# Editing a nanobody against a restriction endonuclease domain

The target was a restriction endonuclease domain-containing protein from Micromonosporaceae, possibly just one domain of it.

Target sequence: MTKMQLYAAARIEWYLLVEPDATDPTRITMWLFRLHGDHYVEHATAGPGQALVSAEPFSIDIATESLILKR

Its site included strands around Leu16 and Ile60, helical residues such as Tyr7 and Ser66, and loops carrying Ile12, Phe58 and Leu67. The binder was a 126-residue nanobody, numbered here sequentially rather than by an antibody scheme.

Starting nanobody: QVQLQESGGGLVAAGGSLRLSCAASGNISSFVLMGWYRQAPGKERELVASIIGGRGILYADSVKGRFTISRDNAKNTVYLAMASLKPEDTAVYYCAATPRPRGHVIRFDADSIDYWGQGTQVTVSS

Predicted starting complex, target first:
Amino acid sequence: MTKMQLYAAARIEWYLLVEPDATDPTRITMWLFRLHGDHYVEHATAGPGQALVSAEPFSIDIATESLILKR
Amino acid sequence: QVQLQESGGGLVAAGGSLRLSCAASGNISSFVLMGWYRQAPGKERELVASIIGGRGILYADSVKGRFTISRDNAKNTVYLAMASLKPEDTAVYYCAATPRPRGHVIRFDADSIDYWGQGTQVTVSS
């Protein structure tokens, strides 16, 4: 069972997927997913150098580089 | 096992200010999420403010512009400075932390949080 299937069964309405590039982990892509029925749809997305902007589930404005974890 | 200890709650008049502190037993720079949730009587625990990833900061719309989250890595402490307090801010405030990534997914619902403090009461009188 995939994470999306588990989340939908648990009725998790929103989640944020953060994907660092395999060769350069400072280059991050983000997807904000929203539950629609029993599957997820992409509500917003941002690639490297962009910001994830959304009015839902609350006001979100996060630059992708701000999610880089320090060692 | 991470332990979180809140302090700084209390009774304050509307329009007043408080500063909450959350001391952690572990290195807070490794947390994928650390922040504050609150629960008013009869309501679900809700996000107030969080630091996600390295420097990402999120606020609930109801507190944006009035509350400021910050951290001091040397003291392993996260703060919530609350200004312009309103009676609707009355709640138990909980420190929350997720110290390791769950794949590359971030959730904001309370069920996703690994560690909670015991809570500190904030009461704003009219």
């Amino acid at each position: 069972m995939t994470k999306m299937q588990l989340y939908a069964a648990a009725r998790i309405e929103w989640y944020l997927l953060v994907e660092p590039d395999a060769t350069d982990p400072t280059r991050i892509t983000m997807w904000l997913f929203r539950l629609h029925g029993d599957h997820y749809v992409e509500h917003a997305t941002a690639g490297p150098g962009q910001a994830l902007v959304s009015a839902e589930p609350f006001s979100i404005d996060i630059a992708t580089e701000s999610l880089i974890l320090k060692r | 096992q991470v332990q979180l200890q809140e302090s700084g709650g209390g009774l304050v008049a509307a329009g007043g200010s408080l500063r909450l502190s959350c001391a952690a037993s572990g290195n807070i720079s490794s947390f994928v999420l650390m922040g504050w949730y609150r629960q008013a009587p009869g309501k679900e625990r809700e996000l107030v403010a969080s630091i996600i990833g390295g420097r990402g900061i999120l606020y609930a719309d109801s507190v944006k512009g009035r509350f400021t989250i910050s951290r001091d890595n040397a003291k392993n402490t996260v703060y919530l400075a609350m200004a312009s307090l309103k009676p609707e801010d009355t709640a138990v405030y909980y420190c929350a932390a997720t110290p390791r990534p769950r794949g590359h997914v971030i959730r904001f619902d309370a069920d996703s949080i690994d560690y909670w403090g015991q809570g500190t009461q904030v009461t704003v009188s009219s």

Every structure and every effect on binding was computed, not measured. Each design was made from, and compared with, the best one so far, called the template.

## 1. Asp109Lys

Asp109, in the nanobody's CDR3 loop, only grazed target Ile12. Reversing its charge was expected to hurt binding badly. No reliable complex emerged, and such a faint original contact did not explain why.

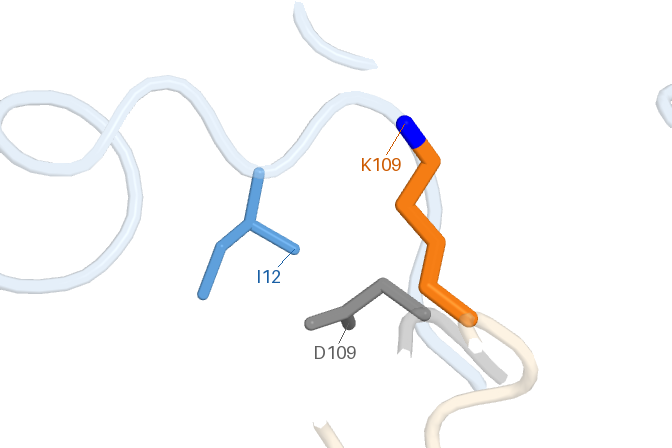
Asp109Lys near target Ile12, with the old side chain gray, the new one orange and target residues blue. Throughout, dashed lines are the polar contacts of just the one model drawn; the text goes by what most predictions agree on, which may be fewer bonds.

## 2. Arg107Val

Arg107 in CDR3 rested against target Tyr7 and Ile12. Valine there was expected to hurt. It touched the same residues, so the contacts left the drop unexplained, though arginine's longer chain may have covered them better.

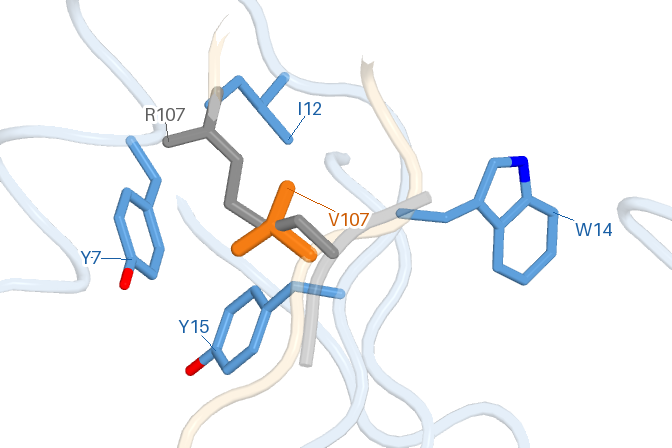
Arg107Val with target Tyr7, Ile12, Trp14 and Tyr15.

## 3. Gly54Ala and Ile106Gln

Gly54 in CDR2 made backbone hydrogen bonds with target Ser66 and Ile68. Ile106 in CDR3 paired with the backbone of target Leu16 and lay against Leu16 and Val18. Together, the edits were expected to hurt severely, and the model could not place the nanobody with confidence. Polar glutamine may have suited that greasy patch poorly, but neither edit was tested alone.

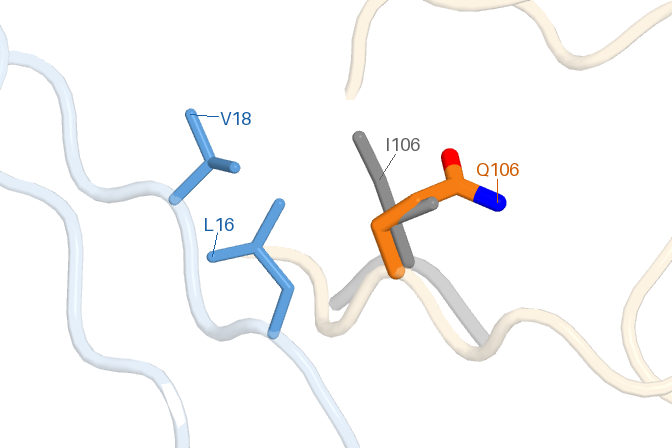
Ile106Gln with target Leu16 and Val18.

## 4. Gly54Ile and Phe108Leu

This design again replaced Gly54, the backbone partner of target Ser66 and Ile68, along with CDR3's Phe108, which nestled against target Leu16 and Phe58. The pair was expected to hurt greatly. The binding position became uncertain, perhaps through crowding in CDR2, loss of the aromatic ring, or both.

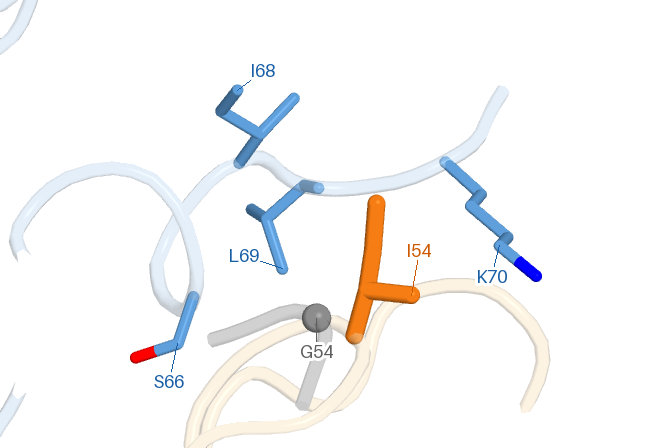
Gly54Ile, laid onto the earlier design's pose, with target Ser66, Ile68, Leu69 and Lys70.

## 5. Gly56Leu

Gly56 in CDR2 formed a backbone hydrogen bond with target Ser66. Leucine was expected to hurt a great deal, leaving no trustworthy arrangement. The loop may have needed glycine's small size or its access to unusual backbone angles.

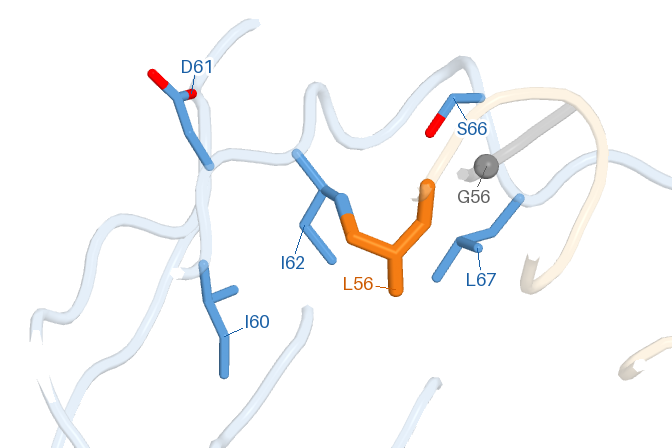
Gly56Leu with target Ile60, Asp61, Ile62, Ser66 and Leu67.

## 6. Ser29Phe

Ser29 in CDR1 had no lasting contact with the target. The edit was expected to hurt. Phenylalanine made no steady contact either, and although nanobody Tyr59 gained a backbone bond to target Ser59, nothing in the contacts explained the decline.

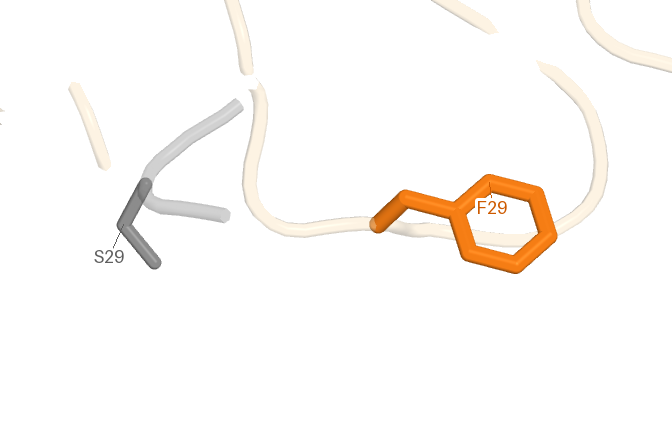
Ser29Phe, with the old binder laid onto the new pose and no target residue close enough to draw.

## 7. Arg55Ser

Arg55 in CDR2 held target Ser66 through a backbone hydrogen bond. Serine was expected to help, and this design became the template. Ser55 kept that bond and added one from its side chain to the backbone of target Ser66. A short hydroxyl group probably reached a partner that the long arginine had left unused.

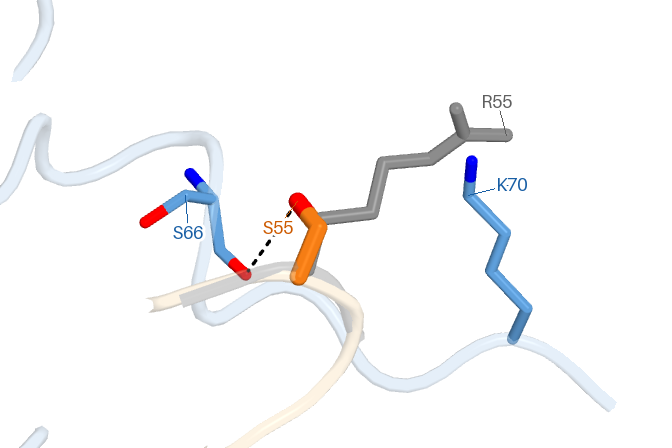
Arg55Ser with target Ser66 and Lys70.

## 8. Gly53Asp

Gly53 in CDR2 lightly brushed target residues Ser66 through Leu69. Aspartate was expected to hurt sharply. It pressed against target Leu67, while nanobody Gly54, Ser55 and Gly56 lost hydrogen bonds to target Ile68 or Ser66. A charged side chain in this tight, oily spot probably displaced the loop.

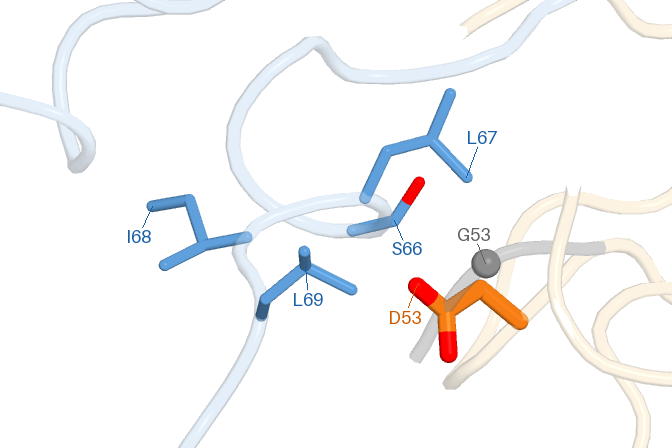
Gly53Asp with target Ser66, Leu67, Ile68 and Leu69.

## 9. Val105Met

Val105 in CDR3 sat against target Tyr7 and Tyr15. Swapping in methionine was expected to hurt, even though it kept those contacts and also reached target Lys3 and Leu17. Compact, branched valine may have fitted the tyrosines better and favored an extended backbone.

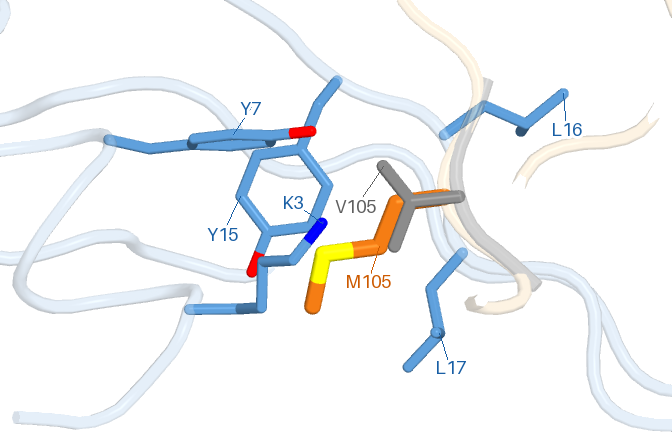
Val105Met with target Lys3, Tyr7, Tyr15, Leu16 and Leu17.

## 10. Leu58Met and Arg102Ile

Leu58 in CDR2 contacted target Phe58, Ile60 and Ile62, while Arg102 in CDR3 skimmed target Lys3. This combination was expected to hurt. Met58 lost target Ile62, and Ile102 stayed marginal. CDR2 gained backbone bonds to target Ser59 and Asp61 but lost bonds to Ser66 and Ile68, possibly a poor trade.

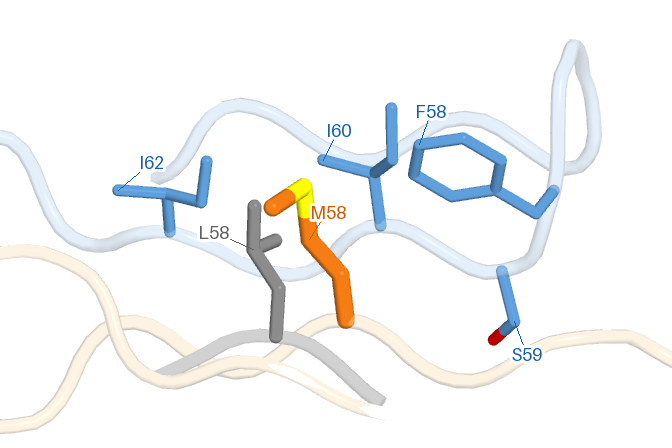
Leu58Met with target Phe58, Ser59, Ile60 and Ile62.

## 11. Ser55Ala and Ile57Gln

Ser55 was hydrogen-bonded to target Ser66, and its CDR2 neighbor Ile57 just reached target Ile62. The two edits were expected to hurt. Gln57 paired with the backbone of target Asp61, but Ala55 hardly met Ser66, and nanobody Gly54 and Gly56 also lost backbone bonds. Removing the hydroxyl may have loosened the turn, although its effect was not isolated.

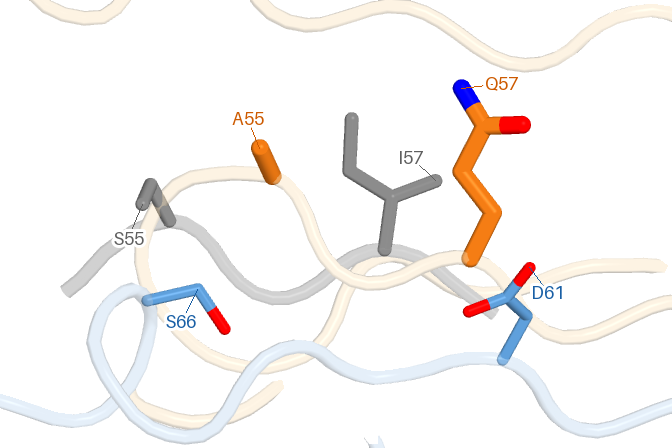
Ile57Gln and Ser55Ala with target Asp61 and Ser66.

## 12. Pro101Ser and His104Leu

In CDR3, Pro101 had no consistent target contact, while His104 bonded to the backbone of target Val18 and touched Val18 and Pro20. The edits were expected to make little difference, so the template stayed. Ser101 remained unengaged. Leu104 retained the backbone bond and the Pro20 contact, which suggested that histidine itself was dispensable.

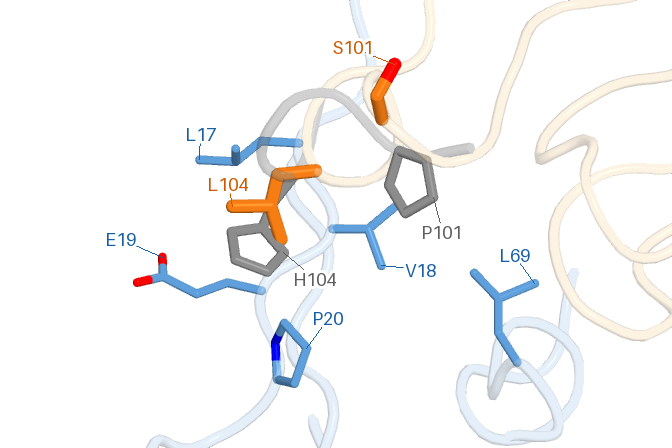
His104Leu and Pro101Ser with target Leu17, Val18, Glu19, Pro20 and Leu69.

## 13. Ile52Leu

Ile52 in CDR2 leaned on target Ile62 and Leu67. Moving to leucine was expected to hurt heavily, and no dependable docking remained. These isomers differ only in where they branch, so shape probably mattered here as well as hydrophobicity.

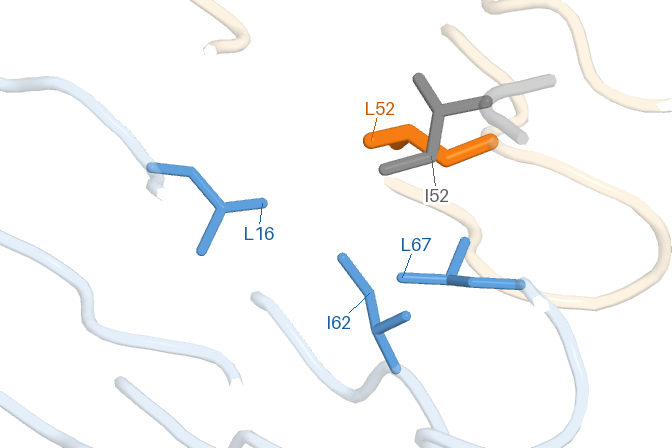
Ile52Leu with target Leu16, Ile62 and Leu67.

## 14. Tyr59Asp and Arg107Ala

Tyr59 in CDR2 made glancing contact with target Phe58 and Ser59, and Arg107 lay across target Tyr7 and Ile12. Changing both was expected to hurt. Asp59 remained peripheral, while Ala107 kept Tyr7 but lost Ile12. That fitted the earlier hint that position 107 preferred a long side chain, though Asp59 may have contributed.

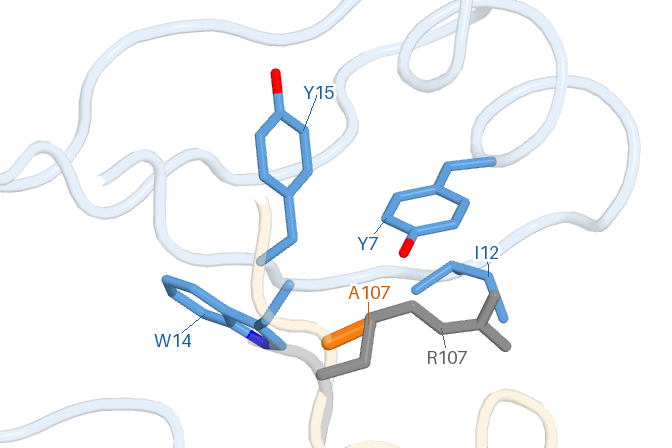
Arg107Ala with target Tyr7, Ile12, Trp14 and Tyr15.

## 15. His104Val and Val105Asp

His104 met target Val18 and Pro20, and Val105 sat beside target Tyr7 and Tyr15. This design was expected to hurt by a wide margin. Val104 held Val18 but lost Pro20. Asp105 gained a salt bridge to target Lys3 and a hydrogen bond to Tyr7, yet these may not have repaid the cost of stripping water from a charge beside aromatic rings.

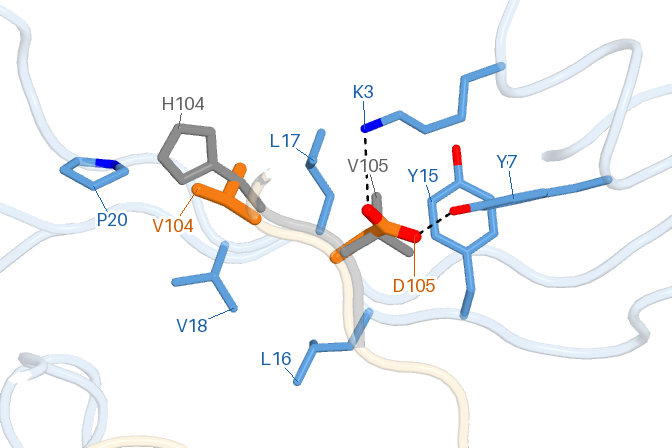
Val105Asp and His104Val with target Lys3, Tyr7, Tyr15, Leu16, Leu17, Val18 and Pro20.

## 16. Gly54Arg and His104Arg

Gly54 had backbone bonds to target Ser66 and Ile68, and His104 had one to target Val18, also touching Pro20. The arginines were expected to help, and both passed into the template.

Arg54 kept the Ser66 bond and reached the backbone of target Glu65 and Ile68 with its side chain, so glycine was not essential there. Arg104 kept the Val18 bond and formed a salt bridge with target Glu19. CDR2 also gained backbone pairing with target Ser59 and Asp61, while nanobody Ser55 and Gly56 lost bonds to the Ser66 backbone. Either arginine could have driven the gain.

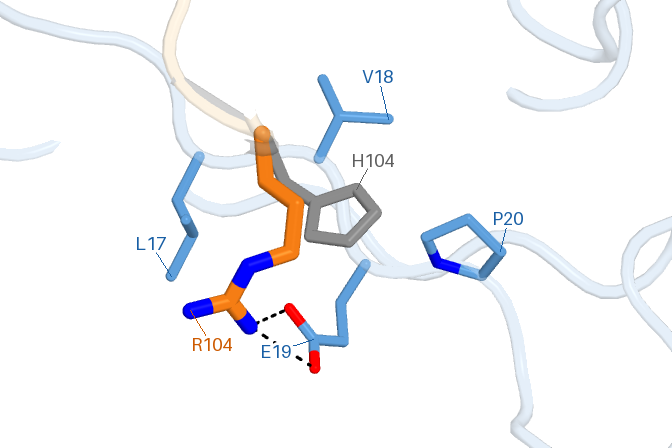
His104Arg with target Leu17, Val18, Glu19 and Pro20.

## 17. Ile57Thr and Arg100Tyr

Ile57 now paired with the backbone of target Asp61, whereas Arg100 in CDR3 had no stable target contact. These edits were expected to help greatly, and the design became the template. Thr57 preserved the pairing, Tyr100 settled against target Leu69, and nanobody Ile106 picked up target Leu67. The added hydrophobic contact was a plausible cause, though threonine, a good strand former, could have shared the credit.

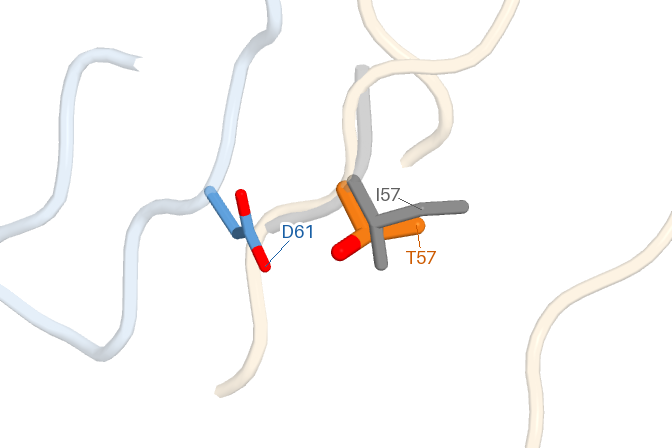
Ile57Thr with target Asp61.

## 18. Arg54Glu and Arg104Leu

Arg54 bonded to the backbone of target Glu65 and Ser66, and Arg104 engaged target Val18 and Glu19. Replacing both was expected to hurt substantially. Their backbone pairing survived, but the Glu65 bond and Glu19 salt bridge vanished, and CDR3 lost contacts with target Leu67 and Leu69. Glutamate cannot donate a hydrogen bond to a carbonyl, nor can leucine pair with an acid, so both edits may have cost something.

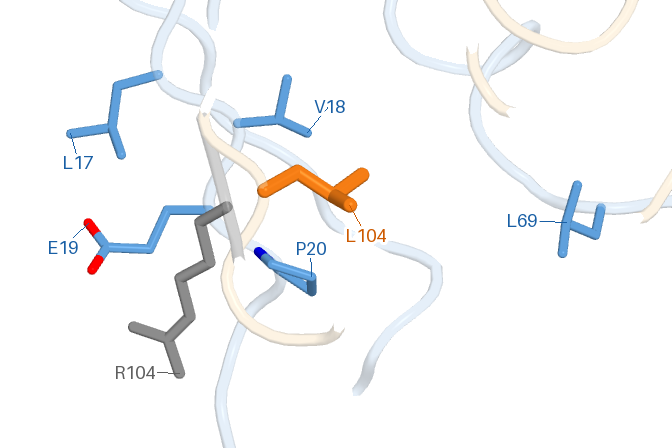
Arg104Leu with target Leu17, Val18, Glu19, Pro20 and Leu69.

## What this target wanted

Design 17 was the best overall, carrying Gly54Arg, Arg55Ser, Ile57Thr, Arg100Tyr and His104Arg. Its modelled interface was confident, and its predicted binding was far better than the starting nanobody's.

Final nanobody: QVQLQESGGGLVAAGGSLRLSCAASGNISSFVLMGWYRQAPGKERELVASIIGRSGTLYADSVKGRFTISRDNAKNTVYLAMASLKPEDTAVYYCAATPYPRGRVIRFDADSIDYWGQGTQVTVSS

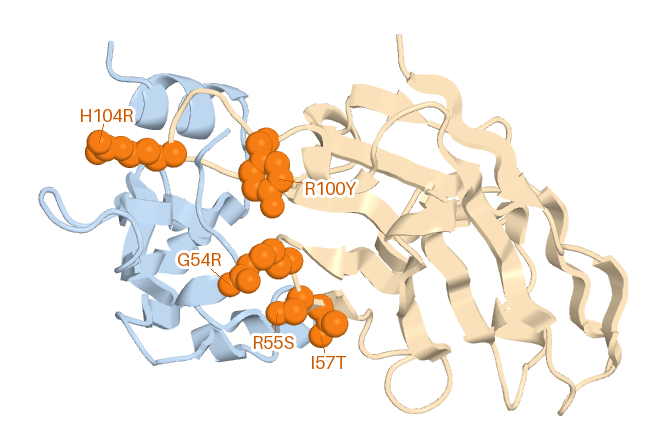
The final complex, with the target pale blue, the nanobody pale orange and the changed side chains as orange spheres.

The predictions favored backbone pairing along both target strands: nanobody positions 104 and 106 with target Val18 and Leu16, and positions 57 and 59 with target Asp61 and Ser59. Around these lay closely fitted hydrophobic side chains. Nanobody Ile52 and Ile106 met target Leu67, Leu58 and Phe108 met target Phe58, and Val105 met target Tyr7 and Tyr15.

They also favored long Arg107 over target Tyr7 and Ile12, and small Ser55 near target Ser66. Arginines at 54 and 104, facing the target's Glu65 backbone and Glu19, were favored as a pair, as was Thr57 with the aromatic Tyr100 against target Leu69.

The edits to avoid, on these predictions, were side chains in place of nanobody Gly53 or Gly56, reshaping Ile52, lengthening or charging Val105, shortening Arg107, and reversing the charge of Asp109.